# Designing a minibinder against a bacterial phosphocarrier protein

Our target was a bacterial phosphocarrier protein.

Target sequence: MESRVSFLSTKMLTKEVTIINKLGLHARASAKLTRLANQFQSEVWLTRNGRKVNAKSIMGVMTLAANKGSIIEIEVAGIDEFEALQALTTLINDHFGEGE

Starting binder: MSIDEVLEKSGLPRKIMELLKKLLKKIQKYVDDEEFFEQQMFDQVEFVKQNPNEEEVIKEIRELIKQ

Predicted starting complex, target first:
Amino acid sequence: MESRVSFLSTKMLTKEVTIINKLGLHARASAKLTRLANQFQSEVWLTRNGRKVNAKSIMGVMTLAANKGSIIEIEVAGIDEFEALQALTTLINDHFGEGE
Amino acid sequence: MSIDEVLEKSGLPRKIMELLKKLLKKIQKYVDDEEFFEQQMFDQVEFVKQNPNEEEVIKEIRELIKQ
């Protein structure tokens, strides 16, 4: 018997989300996303157009320049990964609390 | 620590300090957690110090300020 199928292989949870708030990932939205991501122990990464940034850095998130309609990929890995993914998805789908 | 205190102790070139101050002030308006903001300041200063390409750093900070 060869090596086990590596269920010890780390696979990040991934989800694509669409930015739907009017101003996109501008400074205020980026700060909210980062603050929320920093509440979790999991690593959180965002990718847009091949650019991957650490979601726990406000400036990193701003460099994505994700406007309304942009699709980003969220990748999470850690002990609280399901909670982190759910919370981040909810914040994004709630227009970062911006009402629009 | 204030933005000025962090930047004065950073050792960064004057031009980069001026630009980073503008960016940090822009971000500060949206962060009410002083400890979280302070950690973001330190992290950004260290990131910038590790990039030897001053022109690249200046360009990136200018773009972020415009957002």

Every structure and binding verdict here was predicted from a modeled interface, not measured.

## Round 1: K59E

K59E, applied to the starting design, our first baseline, yielded about the same predicted binding. This position on the binder's fourth helix had no lasting contact with the target as lysine or glutamate, which probably made the charge reversal harmless. We kept the lysine.

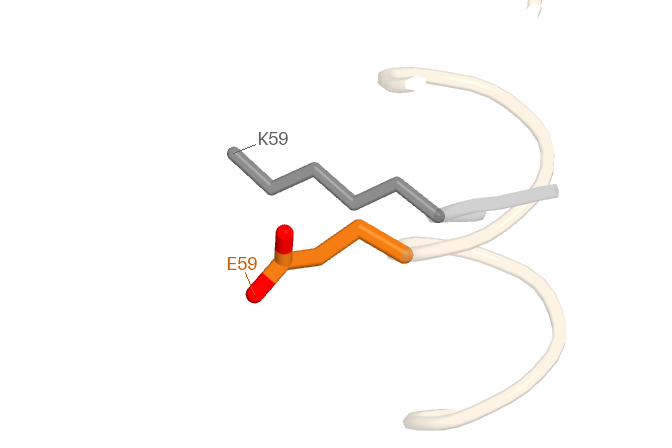
K59E, with the old side chain gray and the new one orange; target residues, blue in close-ups, were too distant to draw. Each close-up shows one of several predicted models, with close polar atoms joined by dashes; the text follows the consensus of the predictions, so the two can differ.

## Round 2: F36W

Under F36W, the predicted affinity moved sharply downward. The binder's F36, on helix 3, rested against target T34, R35, N38 and I58. Tryptophan lost N38, and the binder shifted: its V48 reached target M59, but its D33 lost a salt bridge to target R35 and its Q67 no longer lay against target M62. The larger ring apparently could not fit without disturbing the rest, and F36 stayed.

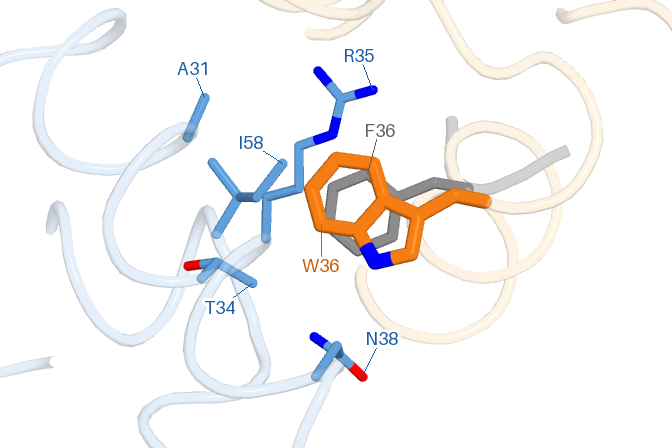
F36W beside target A31, T34, R35, N38 and I58.

## Round 3: I58K

The thing to know about I58K is that it strengthened the predicted interaction. This was the binder's own I58, on helix 4, and neither it nor the lysine touched the target consistently, so the contacts did not explain the gain. I58K entered the baseline.

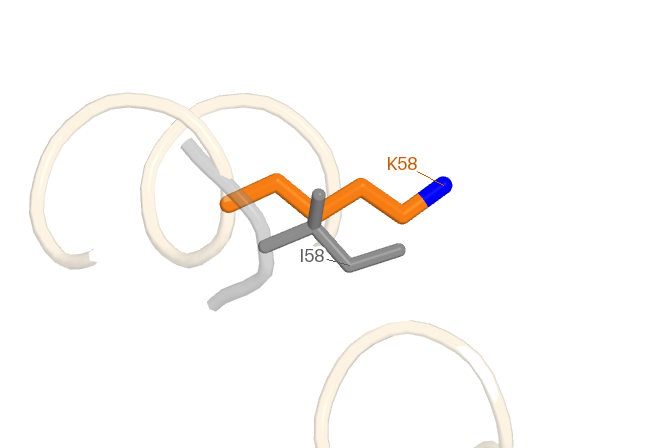
I58K, with no target residue near enough to draw.

## Round 4: Q40R

Now consider Q40R, which worsened predicted binding. From helix 3, the binder's Q40 hydrogen-bonded to the backbone of target K56 and I58 and leaned on that isoleucine. With arginine, the binder took a different pose, and the new side chain met target H26 and A65 instead. The longer, charged group presumably could not stand in for the amide, so we kept Q40.

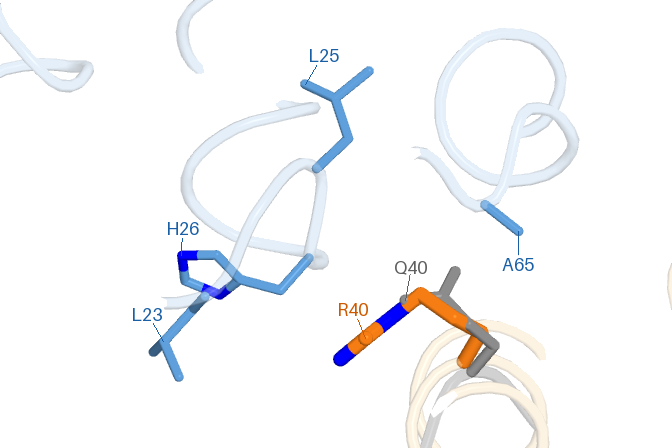
Q40R, with the old binder laid onto the new pose, near target L23, L25, H26 and A65.

## Round 5: L64F

L64F, placed in the baseline, shifted predicted binding very unfavorably. Leucine, on the binder's fourth helix, sat against target M62 and T63. Phenylalanine traded M62 for target M59, and the binder's I27 lost M62 as well. Both side chains are hydrophobic, so the likely trouble was a rigid ring spoiling the fit around M62. Leucine stayed.

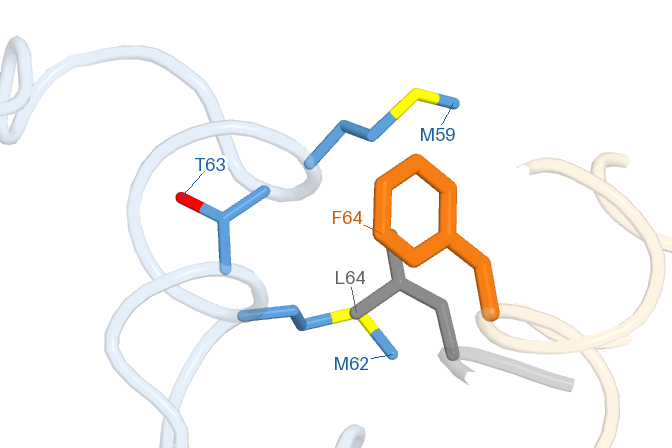
L64F beside target M59, M62 and T63.

## Round 6: F36L

F36L yielded a binder predicted to be looser. Leucine still reached target R35 and N38 but gave up T34 and I58, and a new backbone hydrogen bond between binder Y30 and target R35 did not make up the difference. With larger and smaller replacements both faring worse, phenylalanine seemed well sized for this patch, and we kept it.

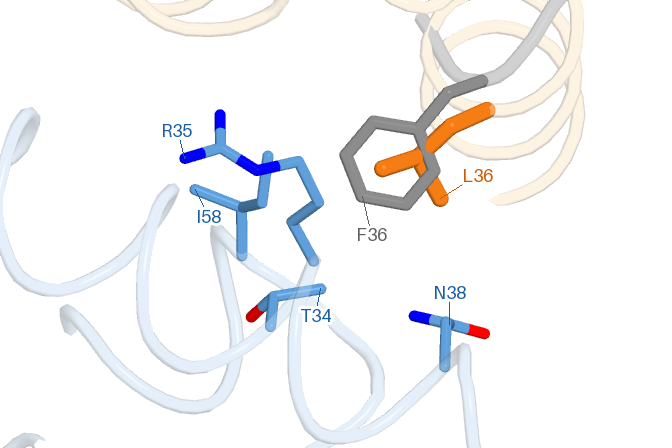
F36L beside target T34, R35, N38 and I58.

## Round 7: E60M

Under E60M, the computed affinity moved upward. Notice the trade on the binder's fourth helix: glutamate had formed a salt bridge with target R51, whereas methionine settled against target M59, as did the binder's V48. Exposed salt bridges compete with water, so covering a greasy methionine may have been worth more. E60M joined I58K in the baseline.

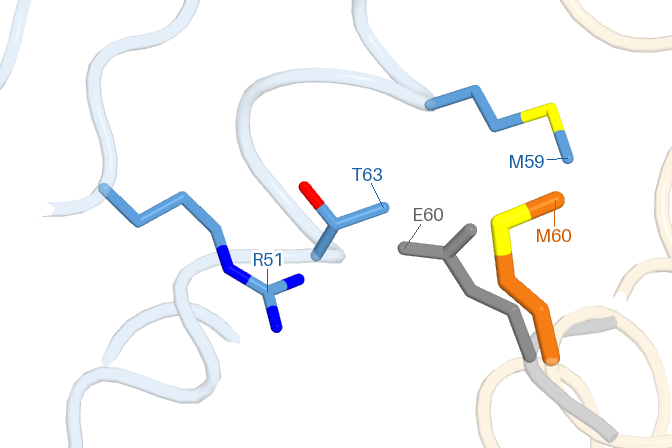
E60M beside target R51, M59 and T63.

## Round 8: Q44S

The point about Q44S is that it strengthened the modeled interaction. Glutamine, on the binder's third helix, had pressed against target M59, which serine only grazed. Binder M60 left M59, but binder L20 reached it, while binder D43 hydrogen-bonded to target S57 and binder F47 met target G60. A smaller side chain plausibly let its neighbors close in. We carried Q44S forward.

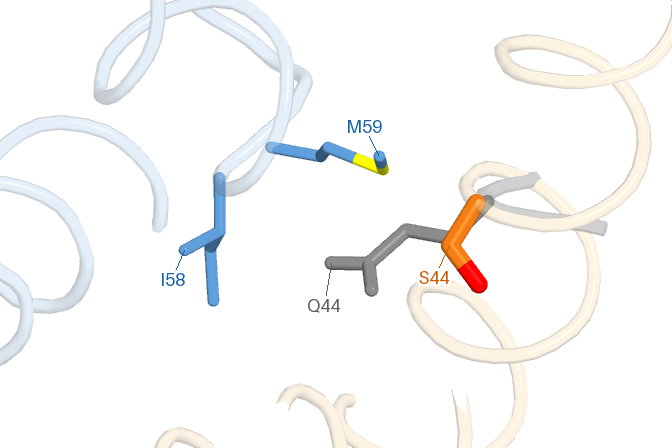
Q44S beside target I58 and M59.

## Round 9: S44W

Consider S44W, which made predicted binding far worse. Where serine had skimmed target M59, tryptophan lay across M59, M62 and T63, and binder Q67 picked up target H26. But binder L20 and L23 both lost M59, and binder F36 lost target R35. The bulky ring seemed to make its own contacts at the expense of others, so serine stayed.

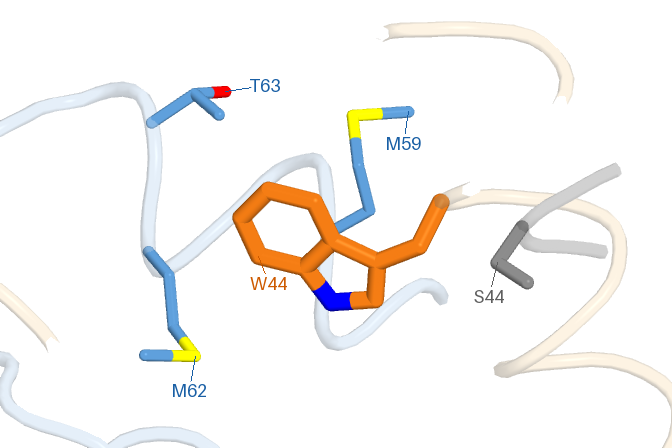
S44W beside target M59, M62 and T63.

## Round 10: Y30M

Y30M, placed in the baseline, left predicted binding about where it was. On the binder's second helix, methionine covered target A27 and R28 as tyrosine had, although binder K26 slipped off A27. The aromatic ring looked dispensable, but with nothing gained, the baseline stood.

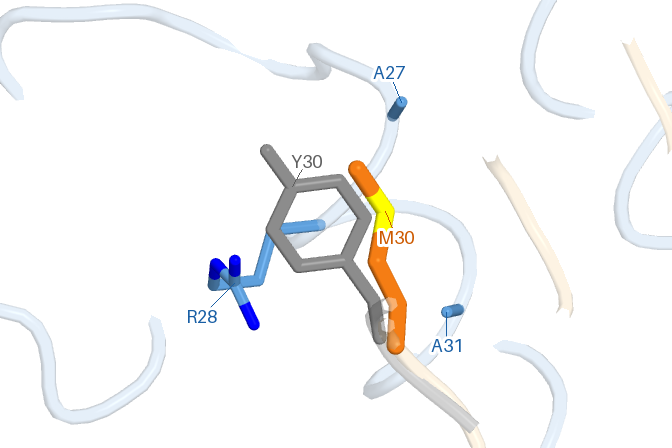
Y30M beside target A27, R28 and A31.

## Round 11: Y30H

Y30H yielded a binder predicted to be roughly equivalent to the baseline. Histidine also preserved the contacts with target A27 and R28, while binder Q67 stopped resting on target M62. This patch apparently accepted quite different side chains, provided they covered it. We retained tyrosine.

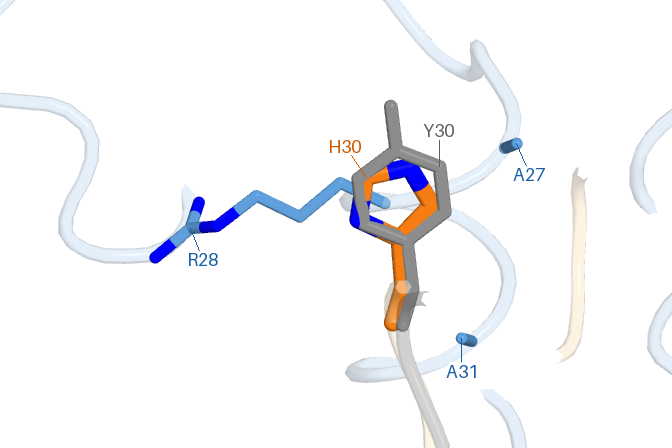
Y30H beside target A27, R28 and A31.

## Round 12: F47L

Under F47L, the predicted affinity hardly moved. Phenylalanine, on the binder's third helix, spanned target M59, G60 and T63, while leucine held only M59. The hydrogen bond from binder D43 to target S57 also went, though binder S44 now sat against M59. Perhaps covering M59 was the part that mattered. F47 stayed.

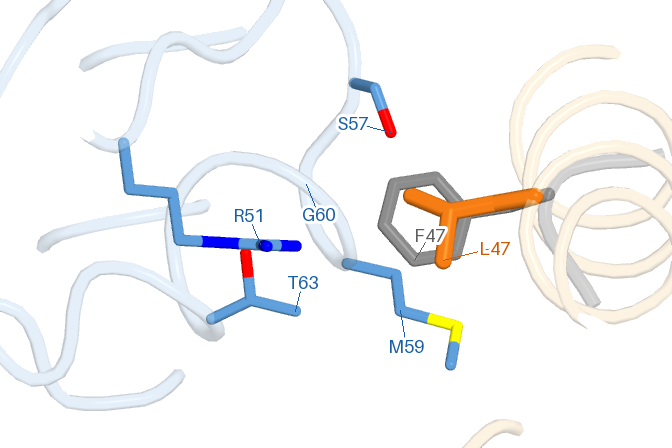
F47L beside target R51, S57, M59, G60 and T63.

## Round 13: Q40N

The thing to know about Q40N is that it weakened the predicted interaction. Asparagine still touched target I58 but lost the hydrogen bonds to the backbone of target K56 and I58, and binder D43 let go of target S57. It offers the same amide as glutamine on an arm one carbon shorter, so reach was the likely problem. Again we kept Q40.

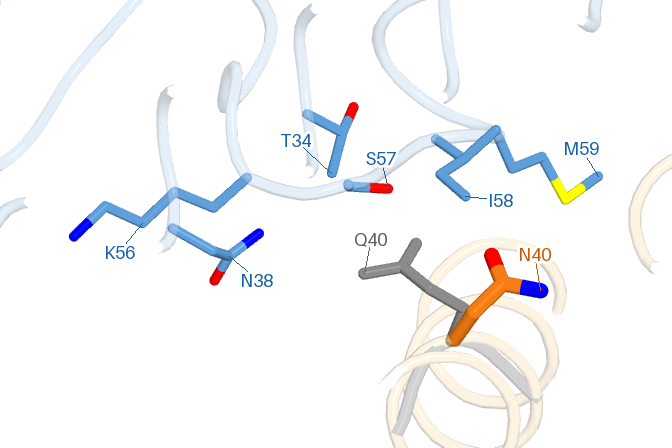
Q40N beside target T34, N38, K56, S57, I58 and M59.

## Round 14: Q67L

Take Q67L, which left predicted binding essentially alone. The binder's terminal glutamine lay against target M62 and hydrogen-bonded to its backbone. Leucine kept the packing and lost that bond, while its own backbone bonded to that of target A27. The exchange may have been about even, and we did not adopt it.

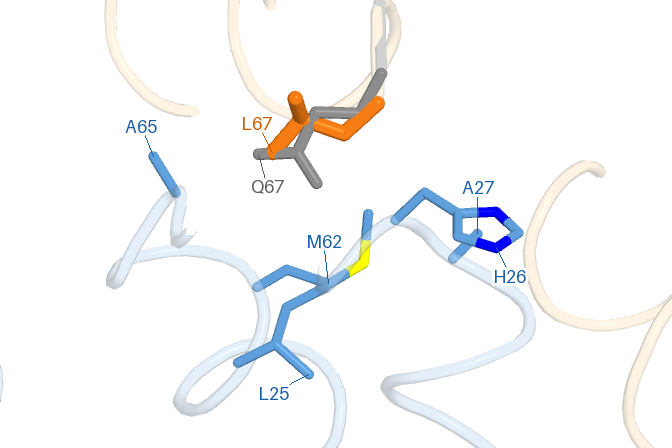
Q67L beside target L25, H26, A27, M62 and A65.

## Round 15: D32V

D32V, introduced into the baseline, left computed binding much as it was. Aspartate, in the loop between the binder's second and third helices, formed a salt bridge with target R35, whereas valine made no lasting contact. That bridge apparently contributed little. The baseline kept D32.

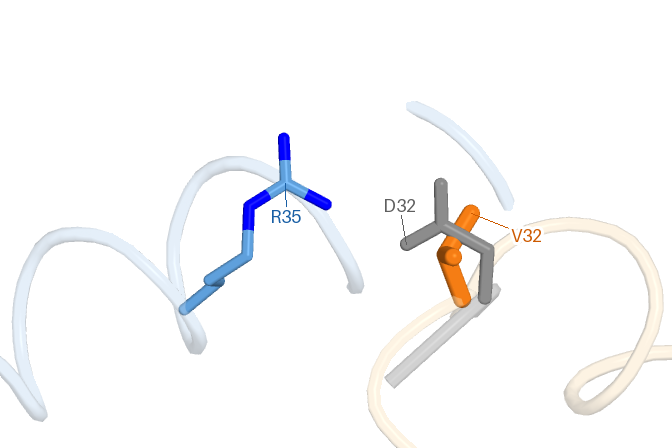
D32V beside target R35.

## Round 16: S44N

S44N, applied to the baseline, yielded looser predicted binding. Asparagine pressed on target M59 where serine had only brushed it, but binder L20 lost M59 and binder D43 lost its hydrogen bond to target S57. Glutamine, tryptophan and asparagine had all trailed serine, suggesting that even modest bulk here got in the way. Serine remained.

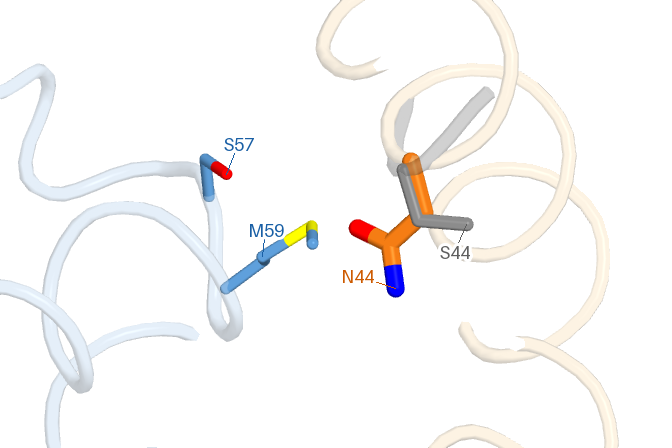
S44N beside target S57 and M59.

## Round 17: V57A

Under V57A, the modeled affinity stayed about level. Neither side chain at this position on the binder's fourth helix engaged the target steadily. Binder K26 lost target A27, again at no evident cost, and we kept valine.

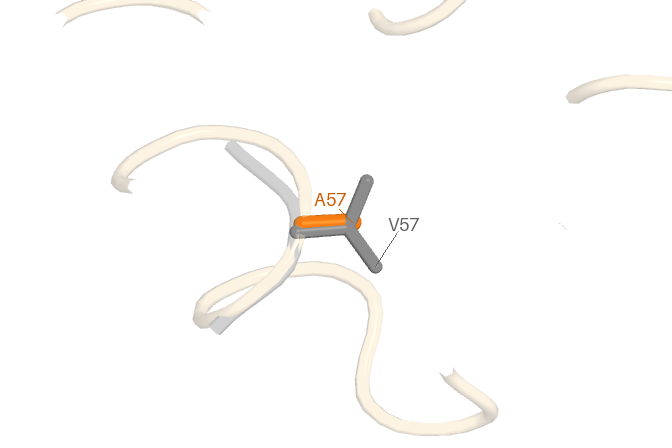
V57A, with no target residue near enough to draw.

## Round 18: D33Q

The point about D33Q is that it left the predicted interaction largely alone. The binder's loop residue D33 had paired with target R35 in the starting design, but it had no regular partner in this baseline, and glutamine found none either. There was presumably little to lose, and D33 stayed.

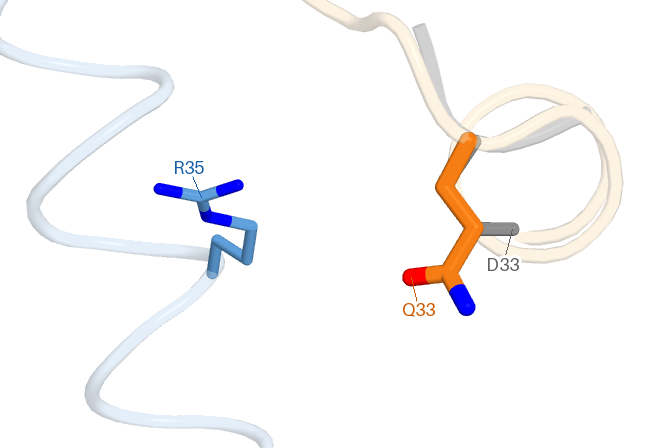
D33Q beside target R35.

## Round 19: D33W

Consider D33W, which made little difference to predicted binding. Unlike aspartate, tryptophan lay against target R35, while binder K26 lost target A27. Aromatic rings can pair well with arginine, but this contact brought no clear net benefit, and we left the change out.

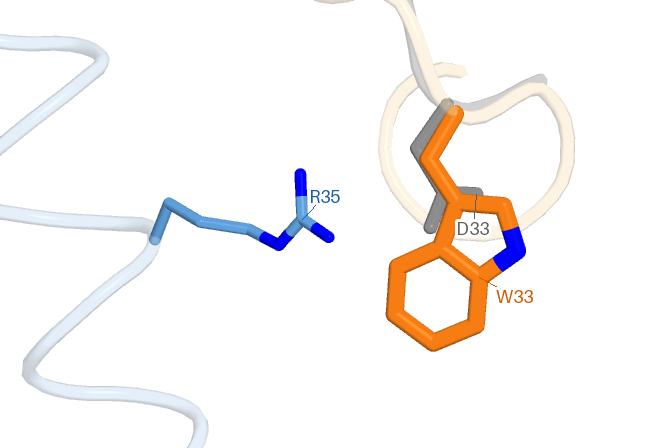
D33W beside target R35.

## What this target wanted from a binder

The best design carried I58K, E60M and Q44S. It was predicted to bind far better than the start, with a confidently modeled interface.

Final binder: MSIDEVLEKSGLPRKIMELLKKLLKKIQKYVDDEEFFEQQMFDSVEFVKQNPNEEEVKKMIRELIKQ

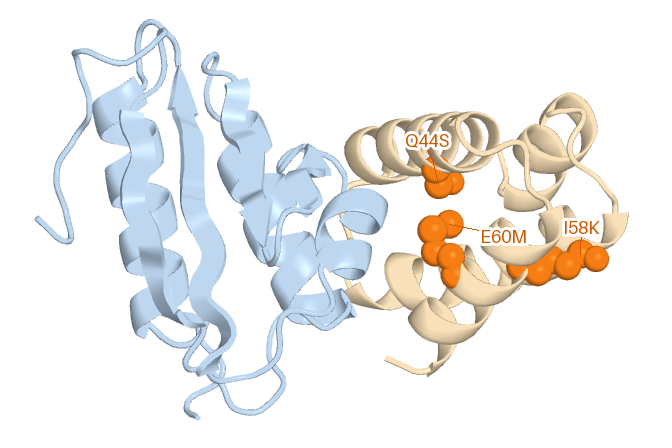
The final complex, with the target pale blue, the binder pale orange and the side chains that differ from the start as orange spheres.

So what should you take away? The predictions favored a close hydrophobic fit around target I58, M59, M62 and T63, supplied by binder L20, L23, I27, F47, V48, M60 and L64. Methionine did better than glutamate at binder position 60, and it ended up against target T63. At binder position 44, little serine beat every larger residue tried, probably by leaving room for the surrounding contacts.

The predictions also favored keeping the binder's F36 against target T34, R35, N38 and I58, its Q40 within hydrogen-bonding reach of the backbone of target K56 and I58, and leucine at its position 64. Lysine at binder position 58 helped for reasons the contacts did not reveal. Binder positions 30, 32, 33, 47, 57, 59 and 67 tolerated the changes tried without benefiting from them.

The binder changes to avoid were a smaller side chain at 36, a shorter amide or an arginine at 40, and extra bulk at 44. The largest predicted losses all came from putting bigger aromatic groups into the interface: tryptophan at 36 or 44, and phenylalanine at 64.